# A helical minibinder against a bacterial PglD N-terminal domain-containing protein

Our target was a bacterial PglD N-terminal domain-containing protein, shown here as what may be a single domain: MQKVILLGGGGFAREVLEIIEVINKNTDNKIMPIGFVYDGAGKETGKLIHDIPVLGEVSYLKNIDFSEVRLIAAVGRSVWRRKMVEEAKKLGGKFISIVHPSVILSKWAKIGDGAIIQRLCGIMPEVVIGDFFVSNAYVGIGHDSIIGDYVHINPHVSIAGGTVIGNDVFIGVRATVLTCKIGDGAVIGACALITKDVPANMLAKGIPAKFYKMDEKKY

We started from this 63-residue minibinder: SEAVAEALADPDYNKKMKQLKADYKSGKISKPQFAVRRAILQIEMRYKYGMTKEEFKEFQKLD

Computed backbone of the complex, before any changes:
Amino acid sequence: MQKVILLGGGGFAREVLEIIEVINKNTDNKIMPIGFVYDGAGKETGKLIHDIPVLGEVSYLKNIDFSEVRLIAAVGRSVWRRKMVEEAKKLGGKFISIVHPSVILSKWAKIGDGAIIQRLCGIMPEVVIGDFFVSNAYVGIGHDSIIGDYVHINPHVSIAGGTVIGNDVFIGVRATVLTCKIGDGAVIGACALITKDVPANMLAKGIPAKFYKMDEKKY
Amino acid sequence: SEAVAEALADPDYNKKMKQLKADYKSGKISKPQFAVRRAILQIEMRYKYGMTKEEFKEFQKLD
């Protein structure tokens, strides 16, 4: 039985808690959520979210024995997730992946550390995914695709086979990505149709997508 | 329920909870620290004795 602390305390952290409940109901490998930590916890420390306590800020982790406790990076936005993961690692934190039992994961796919994969995703043969990947529900990733670190894919996204996605990419809900290369830090808008390579750090939106410089305050 | 009764009688749980309550009464730990540590001990009992969600709520109220 594995004790876990969730990094984050928002809606996505509650989704991850629900995945844990499904895992515990459907498998023998029980996961015991014992708390949340997040920046800005403050007065919420000691309060319960679905029977699980808010332990405090990320600094609470210096009180943890990581021979017994693992972390889950339950933060949606890649910039914030990377920041919290790096901070937690400095405090000795070790991470596990959380994969919903309904996910169809090819035995020939490889996924890095700290992944979170929501319900009804399909990950096809020879897909290679980096560290701290987040996929929300109903995402399909086609064969031979290569995906970097800290990628966040929102619900109902389809990725064609042979696609290459860089680090820190965000893909909005219901986007369709045809075989191409998406550069590091690119943001794909909701419902976008991606028909050609997306340059690094650009916003791609529309049907077919066009590329725009990104207003960093929004993303 | 039997799971709740077993947890309330668990000797390791009772020892730790007694120490935790003493630490709070003496001022050694704060109210939020007490709340967090109590919640963790109770979650451990939930899993040790296989409590349902409803049984766990009962356990938290009785202790």

Every structure and binding effect I describe came from computation, with no experimental measurement behind it.

The site combined a largely nonpolar patch of target strands and loops (Met32, Ile34, Ile52, Pro53 and Leu55) with the charged residues Lys3 and Asp51. The binder laid its third helix across the patch, while its fourth helix approached Asp51.

## The rim around target Asp51

Our model estimated that the first mutant, R37K+Q60R, boosted binding. In the binder's fourth helix, Gln60 had only grazed target Leu48 and Asp51, whereas the longer, positively charged arginine formed a salt bridge with Asp51. Position 37 had no steady target contact either way, and binder Ile40 loosened against target Leu55. The bridge was the likely benefit, though it was not tested alone. This mutant became the working design.

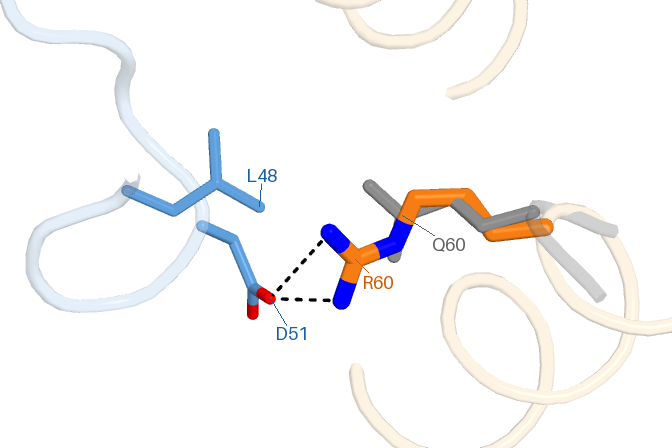
Q60R beside target Leu48 and Asp51, with the old side chain gray, the new one orange and target residues blue, as in all the close-ups. Each close-up shows one of several predicted models, with close polar atoms joined by dashes; the text goes by what most predictions agree on, which may be fewer bonds.

My read on Y24L+F56H was a probable loss in affinity. Binder position 24, in the second helix, made no steady contact with the target, and His56 lay against target Asp51 just as Phe56 had. The contacts offered no explanation, and the working design stayed as it was.

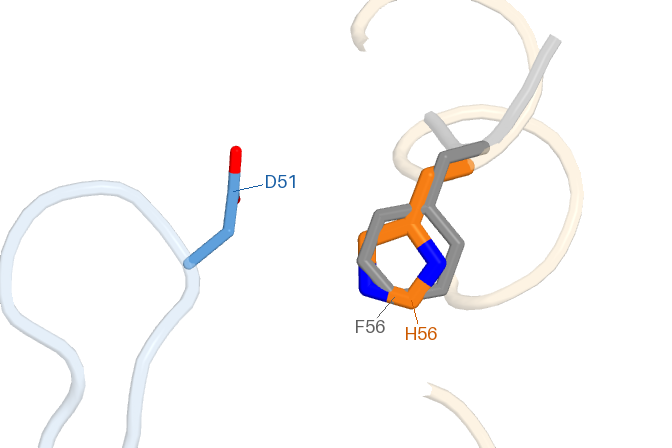
F56H beside target Asp51.

## The third helix and its flanks

According to the prediction, E44R+Y47W made the binder far worse at holding the target. Binder Glu44 had formed a salt bridge with target Lys3. Binder Tyr47 had rested on Met1 and Met32, hydrogen bonding to Asn24 and the Ile31 backbone. The mutant could not be placed reliably. Facing a lysine with arginine plausibly turned attraction into repulsion, although the bulkier tryptophan may have contributed.

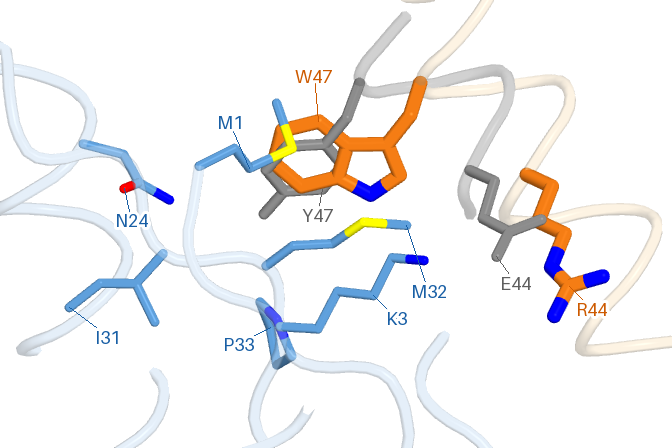
E44R+Y47W with target Met1, Lys3, Asn24, Ile31, Met32 and Pro33.

In the P32R+V36Y+A39E variant, predicted recognition of the target was much poorer. The binder's Pro32, Val36 and Ala39 had sat against target Thr45, Leu55 and Pro53, respectively. All three compact side chains became larger, two of them charged, and no dependable binding pose emerged. I suspected crowding, along with the cost of pressing a carboxylate against nonpolar Pro53.

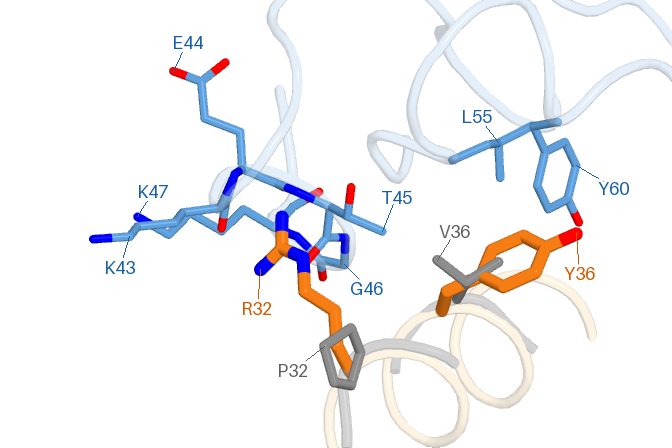
P32R and V36Y overlaid on the working design's pose, near target residues including Thr45, Gly46, Leu55 and Tyr60.

Our model estimated that I40V+R60K diminished binding. Binder Ile40 had brushed target Ile34, Pro53, Leu55 and Tyr60, and the shorter valine no longer reached Tyr60. Binder Lys60 kept the salt bridge to Asp51, so having that bridge was not enough. Either thinner packing or the loss of arginine's broad guanidinium group could have mattered, and we kept neither substitution.

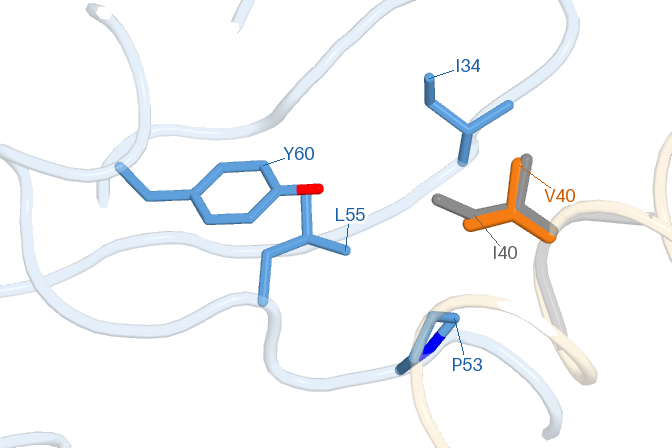
I40V near target Ile34, Pro53, Leu55 and Tyr60.

## The interface edges and the scaffold behind them

For Y13F+S30N+D63T, the calculation pointed to a probable gain in affinity. None of these binder positions, one in the second helix and two in loops, steadily touched the target before or after. Elsewhere, binder Ile40 settled back onto target Leu55, while binder Tyr47 lost its hydrogen bond to Asn24. A subtle repositioning may have helped, but no single substitution could take the credit. All three joined the working design.

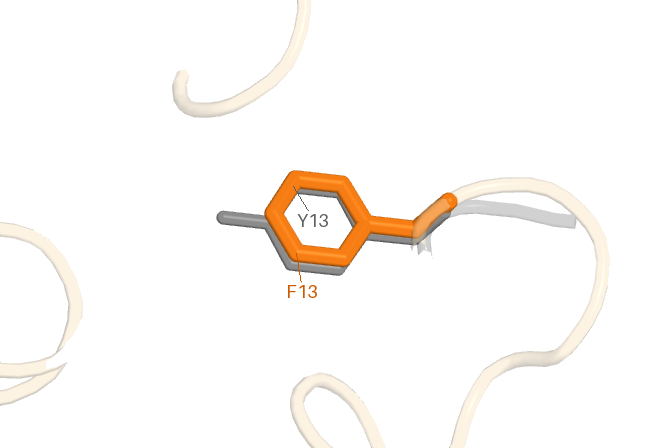
Y13F, with no target residue close enough to be drawn.

According to the prediction, R46H+F56A left the binder about as good at holding the target. Binder Arg46 had skimmed target Asp51 and Phe56 had leaned on it, but neither replacement kept steady contact. Binder Arg60 packed against Asp51, perhaps compensating, while Ile43 lost touch with target Ile52. The phenyl ring thus looked dispensable here, but the working design was unchanged.

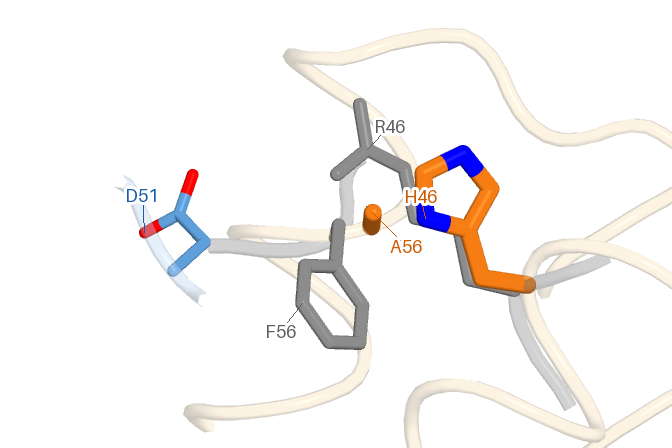
R46H+F56A near target Asp51.

With P32N+I40A+Y47W, modelled recognition of the target was far poorer. Binder Pro32 had met target Thr45, Ile40 had covered Leu55, and Tyr47 had lain on Met1 and Met32. The mutant had no trustworthy docked structure. Removing hydrophobic bulk mid-helix while altering both ends may have spoiled the fit of the whole third helix.

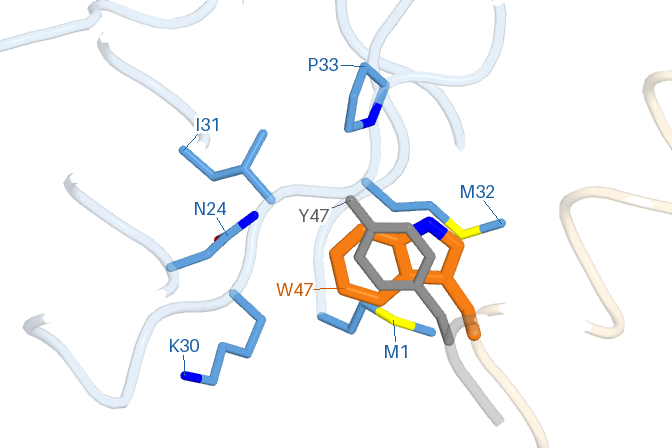
Y47W with target Met1, Asn24 and Lys30 through Pro33.

Our model estimated that K15A+L20V+F59L strengthened binding. Binder positions 15 and 20 lay in the second helix and 59 in the fourth, all without steady target contact in either form. The contacts did not explain the gain, though smaller side chains might have changed how the helices sat together. This mutant became the working design.

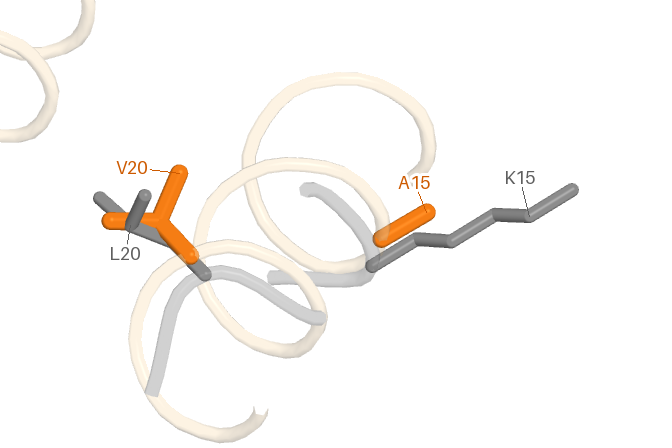
K15A and L20V, with no target residue near enough to appear.

## The hydrophobic patch and its charged neighbors

My read on E44D+R46I+F56I was probably a large loss in affinity. Binder Asp44 kept the salt bridge to target Lys3 but lost the packing that the longer glutamate had provided. Binder Ile46 had no steady contact and Ile56 only grazed Asp51. Binder Arg60 gained packing on Leu48 and a hydrogen bond to the Asp51 backbone, to no avail. Since positions 46 and 56 had tolerated other changes, I suspected the shortened acid, although two β-branched isoleucines could also have strained their helices.

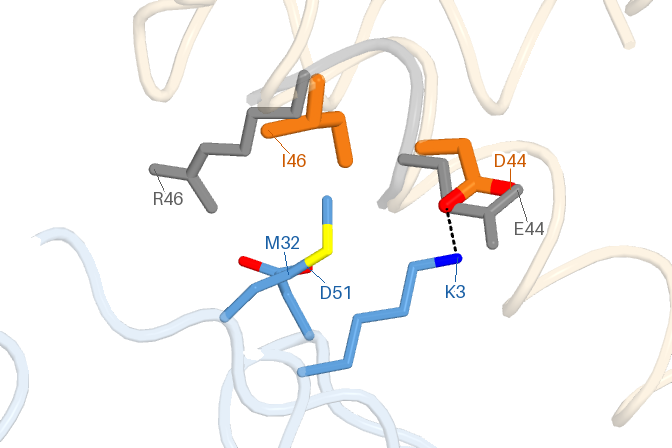
E44D and R46I with target Lys3, Met32 and Asp51.

According to the prediction, I40M+I43F+F56H greatly weakened the binder's hold. Binder Ile43 had nestled among target Met32, Ile34, Ile52 and Pro53, with Ile40 on Leu55 and Phe56 on Asp51. The model found no convincing pose for the mutant. A rigid phenyl ring may not have fitted the space isoleucine filled, though the other substitutions shared the suspicion.

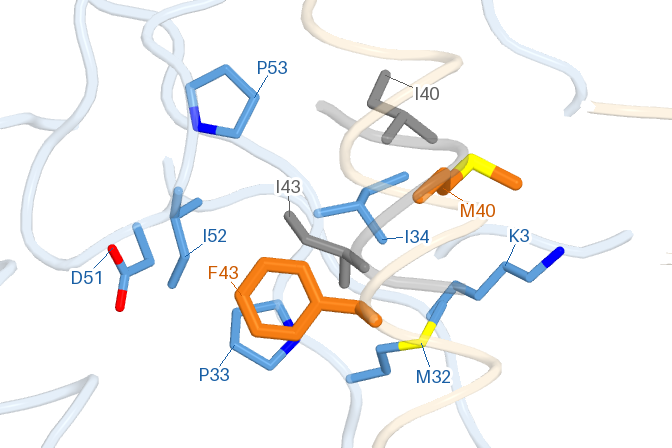
I40M and I43F with target Lys3, Met32 through Ile34, and Asp51 through Pro53.

In the P32T+V36Y+A39V variant, computed recognition was much poorer. Binder Thr32 still met target Thr45. Tyr36 added Pro53 to valine's partners, Leu55 and Tyr60, and Val39 reached Leu48 as well as Pro53. However, binder Ala35 left target Gly46, and the salt bridge from Arg60 to Asp51 disappeared. The larger side chains seemed to gain local contacts by displacing the binder.

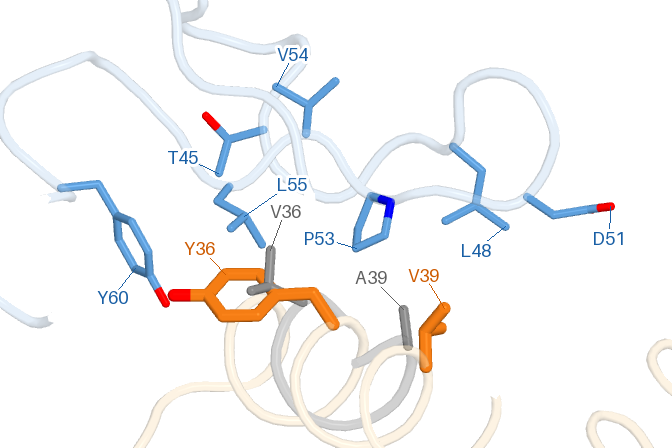
V36Y and A39V near target residues including Leu48, Pro53, Leu55 and Tyr60.

Our model estimated that A39P+I43L+R60Y sharply diminished binding. Binder Pro39 still touched target Pro53, but Leu43 kept only Ile52 and Pro53, giving up Met32 and Ile34. Tyr60 on the binder traded the Asp51 salt bridge for packing on Leu48, and Arg46 bridged to Asp51 instead. Binder Pro32 and Ala35 also lost their contacts, consistent with a proline distorting the helix.

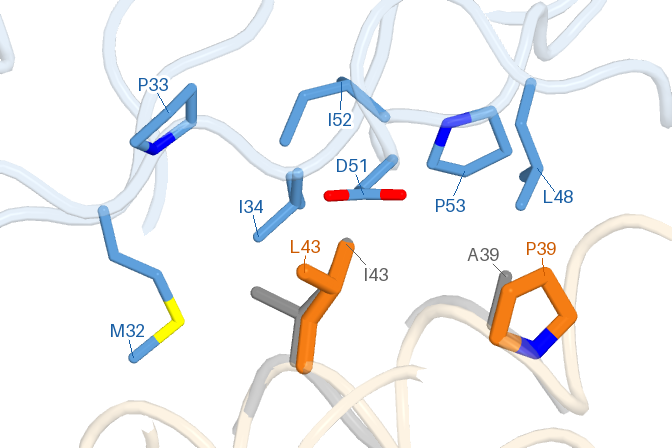
A39P and I43L with target Met32 through Ile34, Leu48, and Asp51 through Pro53.

For I40E+E44A+K53D, the calculation suggested a steep drop in affinity, and it gave no reliable pose. Binder Ile40 had packed against target Leu55, Glu44 had paired with Lys3, and Lys53 had lightly touched Asp51. The chemistry looked unfavorable at each spot: a charge on a hydrophobic surface, a deleted salt bridge, and an acid beside another acid.

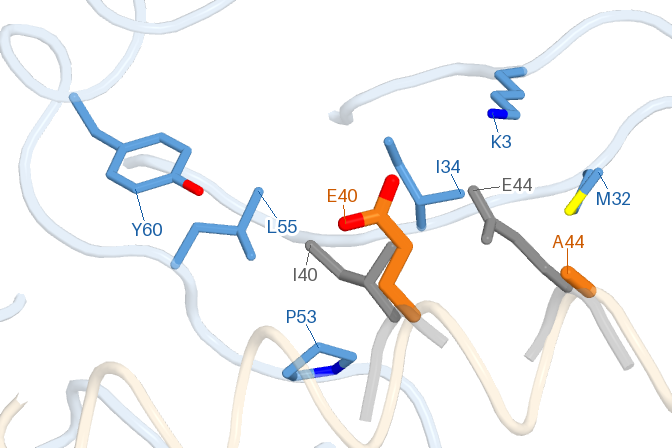
I40E and E44A with target Lys3, Met32, Ile34, Pro53, Leu55 and Tyr60.

## The two margins, at target Asp51 and Met1

According to the prediction, Y24L+R46K made the binder no better or worse at holding the target. Binder position 24 again had no steady contact, Lys46 gave up arginine's faint touch on target Asp51, and Tyr47 regained its hydrogen bond to Asn24. We did not carry the pair forward. Tolerance of Y24L here hinted that F56H had caused the earlier Y24L+F56H loss, though the backgrounds differed.

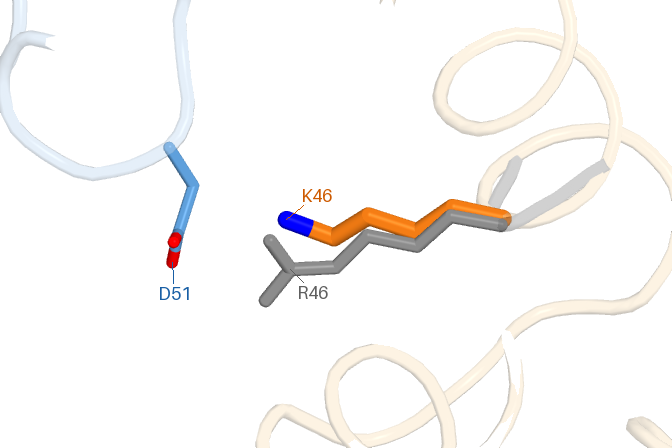
R46K near target Asp51.

In the E44Q+Y47I+K53R variant, predicted recognition was far poorer, and the binder's placement was uncertain. Binder Glu44 had been paired with target Lys3, Tyr47 had covered Met1 and Met32, and Lys53 had just reached Asp51. Glutamine preserved glutamate's length without its charge, and isoleucine lacked tyrosine's flat ring. Either seemed a likelier cause than the conservative change at 53.

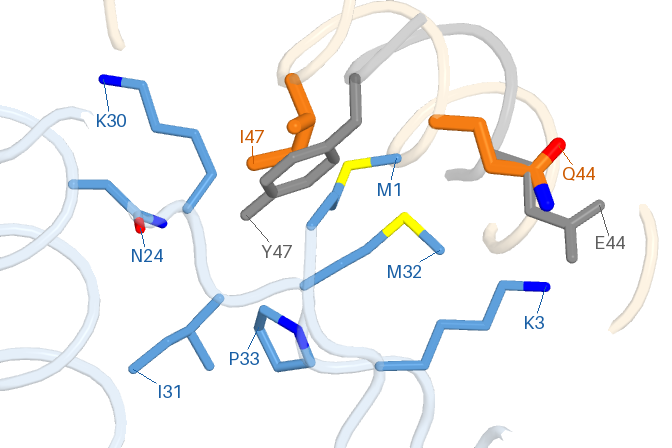
E44Q and Y47I with target Met1, Lys3, Asn24 and Lys30 through Pro33.

Our model estimated that V36A+Y47W greatly reduced binding. Binder Ala36 kept target Leu55 but lost Tyr60, while Trp47 added Lys30 and Ile31 to tyrosine's partners, Met1 and Met32. Elsewhere, binder Ile40 reached Ile34, Arg46 formed a salt bridge with Asp51, and Arg60 met Leu48. More contacts again did not mean a better design. Every mutant with Trp47 fared badly, but each carried other substitutions too.

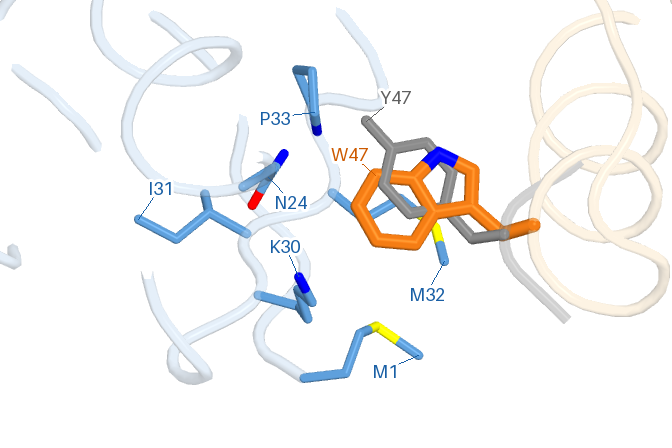
Y47W beside target Met1, Asn24 and Lys30 through Pro33.

## The whole interface

The best design combined R37K+Q60R, Y13F+S30N+D63T and K15A+L20V+F59L. It had a confidently modelled interface and was predicted to bind far better than the start. Its sequence was: SEAVAEALADPDFNAKMKQVKADYKSGKINKPQFAVKRAILQIEMRYKYGMTKEEFKELRKLT

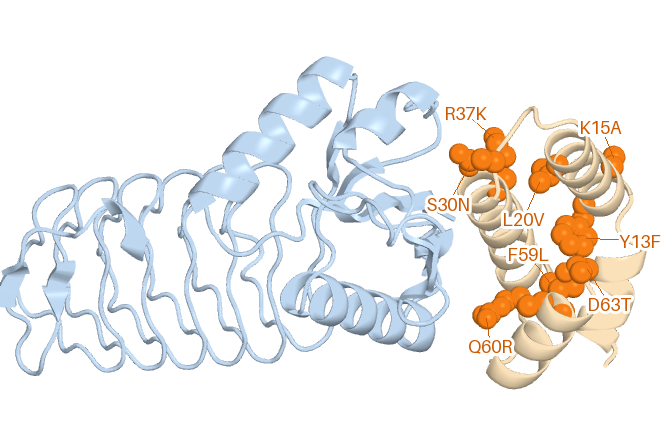
The whole final complex, with the target pale blue, the binder pale orange and side chains that differ from the start as orange spheres.

So what did this target want? The predictions favored keeping the binding face of the third helix intact. At its center was binder Ile43, fitted among target Met32, Ile34, Ile52 and Pro53, with the branched hydrophobes Val36 and Ile40 on Leu55. Compact Pro32, Ala35 and Ala39 let the helix lie close to Thr45, Gly46 and Pro53, and Tyr47 covered Met1 and Met32. On either side, the predictions favored complementary charges with long reach: binder Glu44 for target Lys3, and binder Arg60 for target Asp51.

Binder positions 46 and 56 tolerated some replacements, and changes away from the interface offered room for gains. Because substitutions always came in groups, the lessons for individual positions remained inferences. With that caveat, the predictions argued against extra bulk at 36, 39, 43 or 47, trimming 36 or 40, putting charge or a mid-helix proline over the hydrophobic patch, and shortening, neutralizing or reversing the acid at 44.